# Antibody substitutions against a Myb-like domain-containing protein

The target was a Myb-like domain-containing protein from *Phytophthora parasitica*: MASPPSTRATRGRGRPRNQDVDAVAASWNDEDVRVLFELRYKTMATRFEGAKTSKQVNEAWSLVASQLCVNRVKVFTTTQCRAKMG

The starting antibody Fv, numbered sequentially along each chain, was: VH: EVQLVESGAEVKKPGSSVKVSCKASGGTFRNYIISWVRQAPGQGLEWMGRITGSDGGTRYAQKFQGRVTITADESTSTAYMELSSLRSEDTAVYYCARADELILGNAMQYWGQGTTVTVSS VL: QSALTQPASVSGSLGQSVTISCTGTSSDVGRLLFVSWYQQHPGKAPNLMIYDSTRASGVSNRFSGSKSGNTASLTISGLQAEDEADYYCSSYISNSPKVFGGGTKLTVL

All structures and effects on binding were predicted by computation, not measured.

## Heavy G to L at position 105, light Y to R at position 92

The heavy G105 backbone hydrogen-bonded to target Q67, and light Y92 lay against target V70. Together, the substitutions were predicted to hurt binding badly, so the starting design remained the parent. No reliable binding pose emerged. Leucine may have crowded the loop, or arginine may have suited the nonpolar valine poorly.

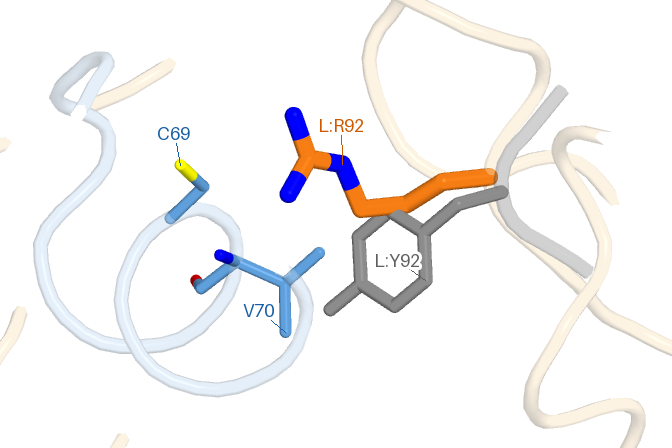
Light Y to R at position 92, overlaid on the parent's pose near target C69 and V70, with the old side chain gray, the new orange and target residues blue. Dashes in these pictures mark polar contacts in a single prediction; some don't hold up in repeat predictions, and the text doesn't count them.

## Heavy I to V at position 33, light P to L at position 97

Neither original residue touched the target consistently. This design was expected to bind more strongly, and it became the parent.

Heavy V33 grazed target N71, while light L97 made no steady contact. Heavy R50 now packed against target N71, and heavy T52 hydrogen-bonded to that residue's backbone. Heavy E101 lost its salt bridge to target R34 but gained packing with V35. The smaller valine may have let its neighbors settle around target N71, although neither substitution was tested alone.

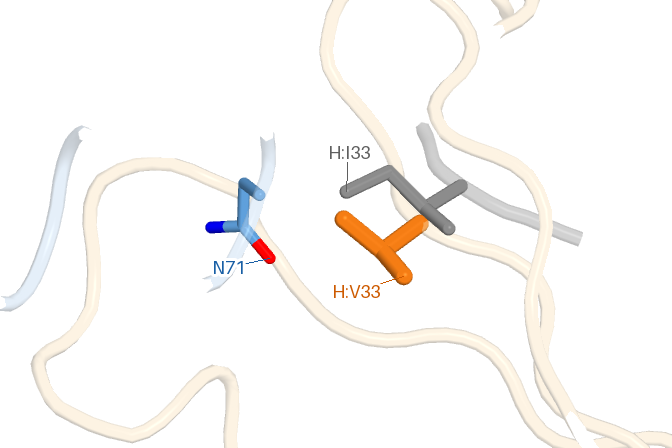
Heavy I to V at position 33, beside target N71.

## Heavy R to Y at position 59, heavy L to D at position 104

Heavy R59 rested on target V73, and heavy L104 on target T43, M44 and Q67. The prediction was much worse binding, and the parent stayed. The antibody could not be placed with confidence. Burying a charged aspartate beside methionine was plausibly costly, though losing the arginine could also have mattered.

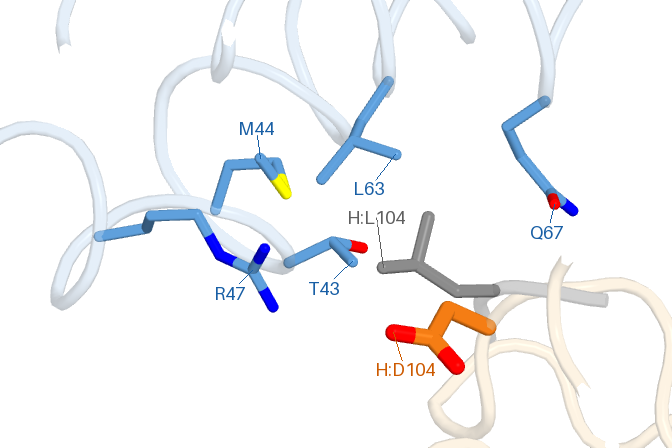
Heavy L to D at position 104, overlaid on the parent's pose near target T43, M44 and Q67.

## Heavy T to L at position 52, heavy E to P at position 101

Heavy T52 hydrogen-bonded to the target N71 backbone. Heavy E101 contacted target V35, Q67 and N71 and formed a salt bridge with R72. The pair hurt modelled binding and was dropped.

Heavy L52 packed against target N71 and R72, and heavy P101 made backbone hydrogen bonds with target Q67 and N71. These contacts probably did not repay the lost threonine hydrogen bond and salt bridge.

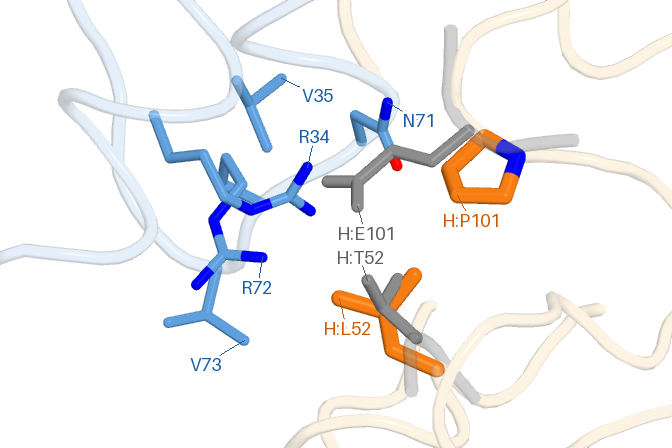
Heavy T to L at position 52 and E to P at position 101, near target V35, N71 and R72.

## Heavy N to D at position 31, light L to Y at position 33

Heavy N31 hydrogen-bonded to target R34, and light L33 sat against target S66. Expected binding was far weaker than the parent's, and the design was discarded.

Light Y33 still reached the serine, but heavy D31 made no steady contact, despite a charge complementary to arginine. Heavy R50 and T52 also lost contacts with target N71, which may have compounded the damage.

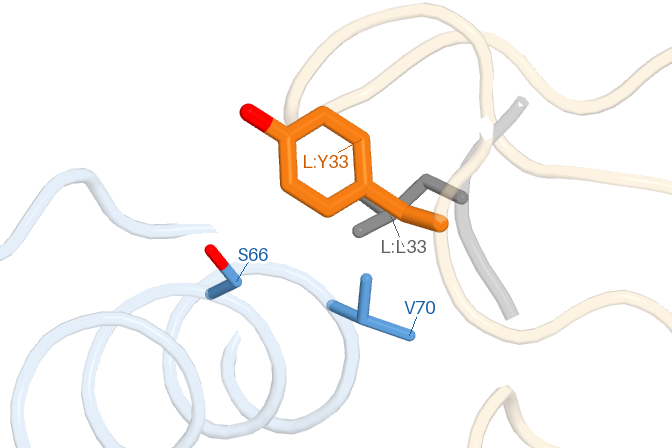
Light L to Y at position 33, near target S66 and V70.

## Heavy E to P at position 101, heavy N to F at position 106

Heavy E101 paired with target R72 and contacted V35, Q67 and N71, while heavy N106 hydrogen-bonded to target N71. The computed verdict was worse binding, leaving the parent unchanged.

Heavy P101 only brushed target Q67 and N71, and heavy F106 packed against target V70 and N71. Lost polar contacts, including a salt bridge from heavy R30 to target E31, probably outweighed the new packing.

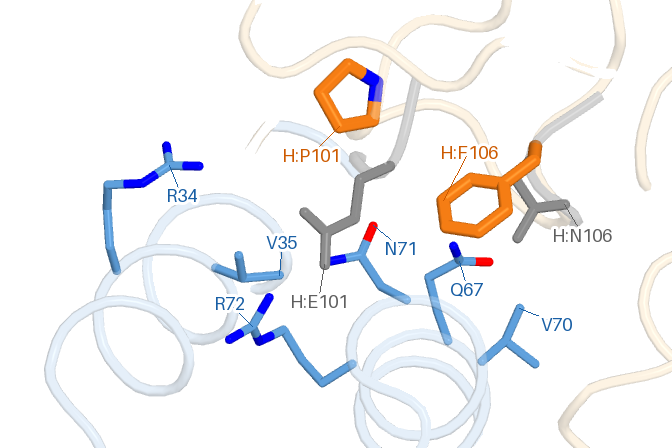
Heavy E to P at position 101 and N to F at position 106, near target Q67, V70 and N71.

## Heavy R to Y at position 30, light N to F at position 95

Heavy R30 formed a salt bridge with target E31, and light N95 skimmed target C69 and V70. The substitutions lowered predicted binding and were not kept.

Heavy Y30 hydrogen-bonded to target E31, and light F95 covered target S66, C69 and V70. The added aromatic surface apparently could not offset losing the charge pair and some heavy-chain packing around target V35 and N71.

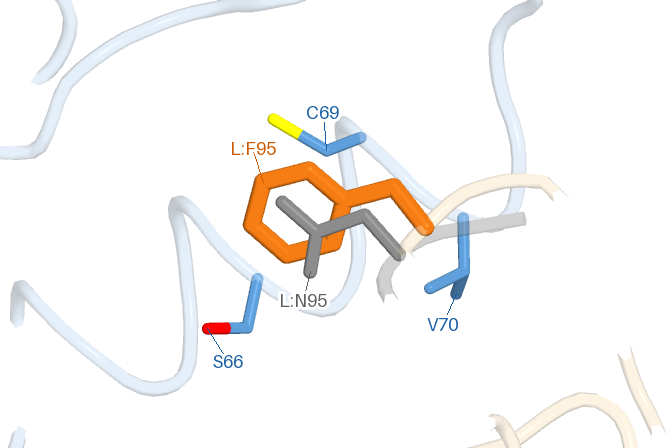
Light N to F at position 95, near target S66, C69 and V70.

## Heavy E to P at position 101, light R to G at position 31

Heavy E101 engaged target V35, Q67, N71 and R72, whereas light R31 had no steady partner. Binding was expected to be weaker, so the parent was retained.

Light G31 made no steady contact either, and heavy P101 made only glancing ones. All three designs with this proline fell behind, suggesting that its rigid ring fitted poorly, although it was never tested alone.

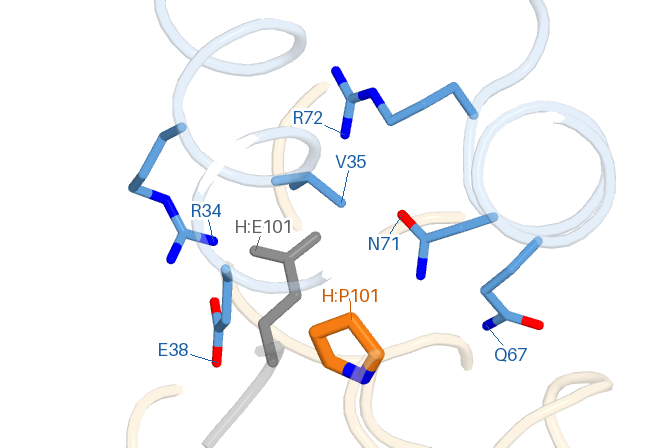
Heavy E to P at position 101, near target V35, Q67, N71 and R72.

## Heavy E to I at position 101, heavy N to E at position 106

Heavy E101 lay against target V35 while pairing with R72, and heavy N106 hydrogen-bonded to target N71. The prediction was better binding. This design became the parent, retaining heavy V33 and light L97.

Heavy I101 packed against target V35 and E38 and made backbone hydrogen bonds with T43 and Q67. Heavy E106 kept the bond to target N71 and packed against it and Q67. Heavy R30 gained packing and a backbone hydrogen bond with target R34, despite their like charges. Isoleucine probably suited the valine's surroundings while glutamate preserved a polar link, together outweighing contacts lost by heavy R50, T52 and L102.

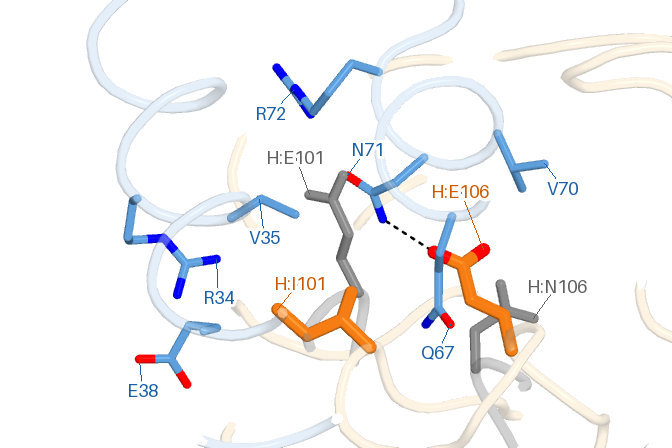
Heavy E to I at position 101 and N to E at position 106, near target V35, E38, Q67 and N71.

## Heavy L to Y at position 104, light L to M at position 33

Heavy L104 leaned on target M44, and light L33 grazed target S66 and V70. The pair sharply reduced modelled binding and was dropped.

Heavy Y104 packed against target T43, M44 and R47 and hydrogen-bonded to the last, while light M33 brushed target V70. Heavy R30 and E106 lost some packing, but the contacts did not readily explain so large a decline.

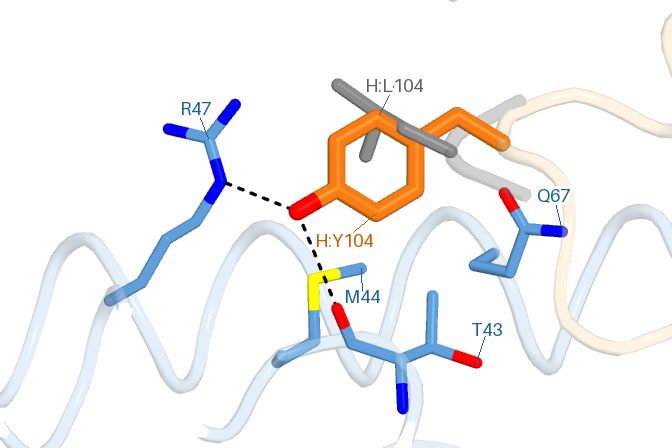
Heavy L to Y at position 104, near target T43, M44 and R47.

## Heavy R to T at position 59, heavy E to R at position 106

Heavy R59 contacted target V73, and heavy E106 held target Q67 and N71. This design was expected to bind far more weakly than the parent and was set aside. Its pose was too uncertain to assign contacts. Threonine may have been too short, or the long, positive arginine unsuited to the glutamate's site.

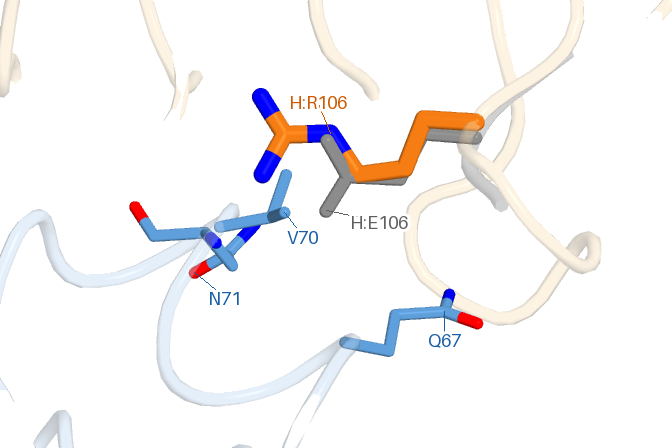
Heavy E to R at position 106, overlaid on the parent's pose near target Q67, V70 and N71.

## Heavy D to P at position 55, heavy E to H at position 106

Heavy D55 formed a salt bridge with target R72, and heavy E106 contacted target Q67 and N71. The computed call was much worse binding, so the parent stood.

Heavy H106 hydrogen-bonded to both target Q67 and N71, but heavy P55 had no steady partner. The antibody shifted and lost hydrogen bonds to target R34, possibly because the salt bridge had anchored it.

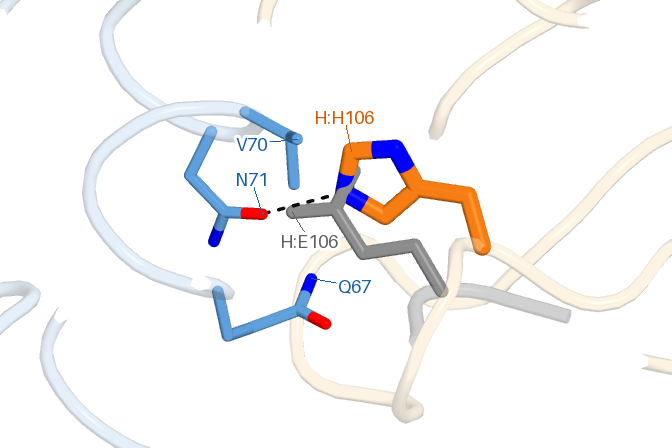
Heavy E to H at position 106, near target Q67, V70 and N71.

## Light Y to H at position 92, light S to T at position 94

Light Y92 rested on target V70, while light S94 had no consistent contact. The substitutions were predicted to hurt binding greatly and were discarded.

Light H92 still met the valine, and light T94 remained unengaged. However, heavy I101 lost its backbone hydrogen bonds to target T43 and Q67. The smaller, more polar histidine may have supported the heavy-chain loop less well.

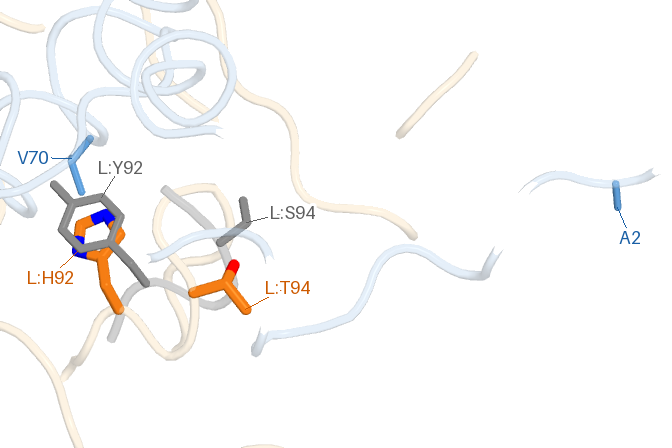
Light Y to H at position 92 and S to T at position 94, with target A2 and V70.

## Heavy D to G at position 55, heavy G to D at position 105

Heavy D55 paired with target R72, and the heavy G105 backbone bonded to target Q67. Expected binding fell far below that of the parent, which was kept. No dependable pose was found. Besides the salt bridge being removed, the loop may have lacked room for aspartate, as for leucine earlier.

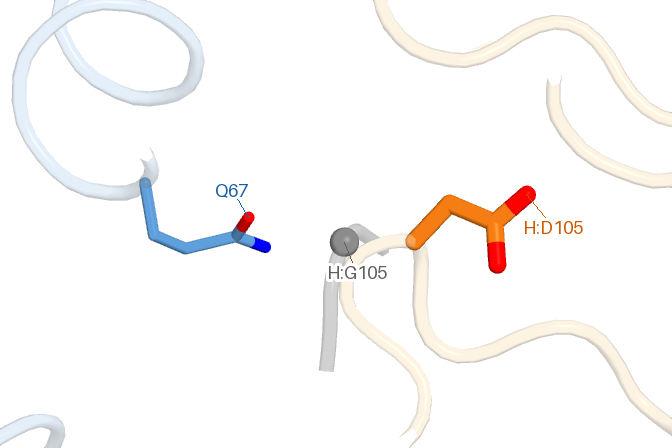
Heavy G to D at position 105, overlaid on the parent's pose beside target Q67.

## Heavy I to L at position 101, light Y to F at position 92

Heavy I101 contacted target V35, E38, T43 and Q67, and light Y92 covered target V70. The prediction was worse binding, and neither substitution advanced.

Both new residues preserved the packing, but heavy L101 lacked the backbone bond to target Q67, and heavy E106 no longer packed there. Isoleucine's branching or tyrosine's hydroxyl may have helped position the loop.

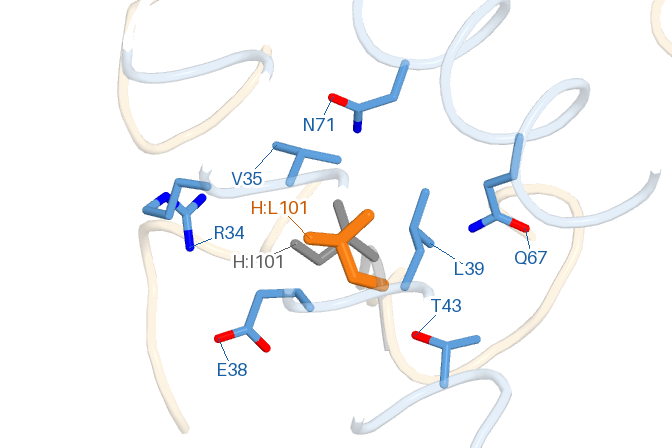
Heavy I to L at position 101, near target V35, E38, T43 and Q67.

## Heavy D to F at position 55, light S to R at position 96

Heavy D55 paired with target R72, and light S96 lightly touched target V70 and V73. The pair weakened computed binding and was dropped.

Heavy F55 lay against target E31 instead, and light R96 found no steady partner. The new packing was probably a poor exchange for the salt bridge.

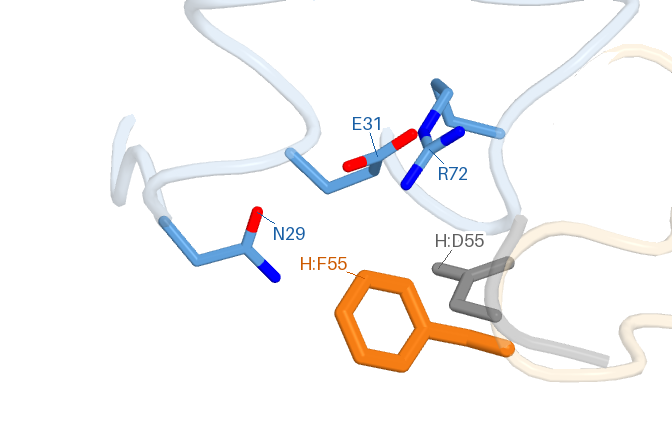
Heavy D to F at position 55, near target E31 and R72.

## Heavy T to S at position 52, light N to P at position 95

Heavy T52 grazed target N71 and R72, and light N95 skimmed target C69, V70 and K74. Binding was expected to be weaker, so the parent remained.

Heavy S52 had no steady contact, and light P95 brushed target C69 and V70. The antibody shifted, gaining hydrogen bonds through heavy S54 and R59, but heavy R30 and N31 lost contacts with target R34, which may have mattered more.

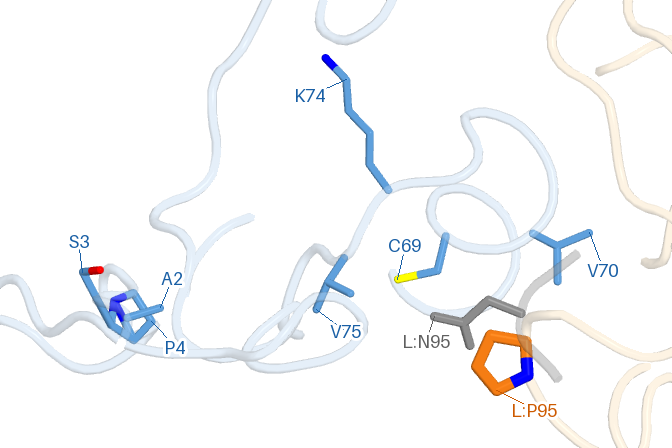
Light N to P at position 95, near target C69, V70 and K74.

## The resulting design and what the target favored

The best design combined heavy I to V at position 33, E to I at position 101 and N to E at position 106 with light P to L at position 97. It was predicted to bind far better than the starting antibody, with a confidently modelled interface.

Its sequence was: VH: EVQLVESGAEVKKPGSSVKVSCKASGGTFRNYVISWVRQAPGQGLEWMGRITGSDGGTRYAQKFQGRVTITADESTSTAYMELSSLRSEDTAVYYCARADILILGEAMQYWGQGTTVTVSS VL: QSALTQPASVSGSLGQSVTISCTGTSSDVGRLLFVSWYQQHPGKAPNLMIYDSTRASGVSNRFSGSKSGNTASLTISGLQAEDEADYYCSSYISNSLKVFGGGTKLTVL

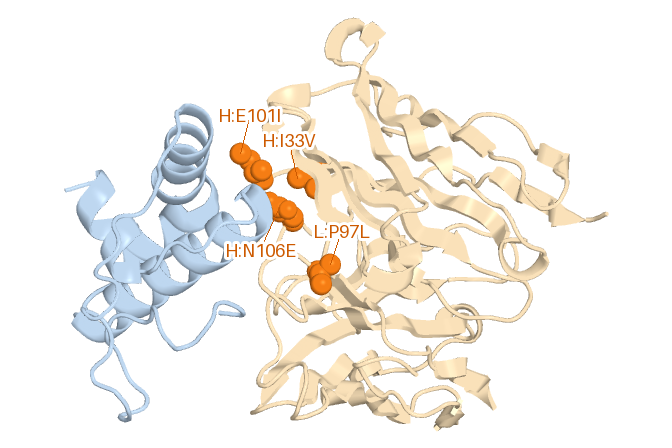
The whole final complex, with the target pale blue, the antibody pale orange and the substituted side chains as orange spheres.

At the center, the predictions favored a heavy-chain loop with branched nonpolar side chains: I101 against target V35 and E38, L102 against target K42, and L104 against target M44. The backbones of heavy I101, I103 and G105 hydrogen-bonded to target Q67, and heavy E106 offered target N71 a polar partner. Aromatic light F34 and Y92 covered target L63, S66, Q67 and V70.

Around this center, they favored charge pairs from heavy D55 to target R72 and heavy R30 to target E31. Heavy N31 hydrogen-bonded to target R34, heavy R50 to the backbone of target V70 and N71, and heavy R59 reached target V73.

The predictions disfavored replacing heavy D55, R59, L104 or G105 or light Y92, and placing proline at heavy position 101 or arginine or an aromatic ring at heavy position 106. Because substitutions came in pairs, each of these preferences remained an inference.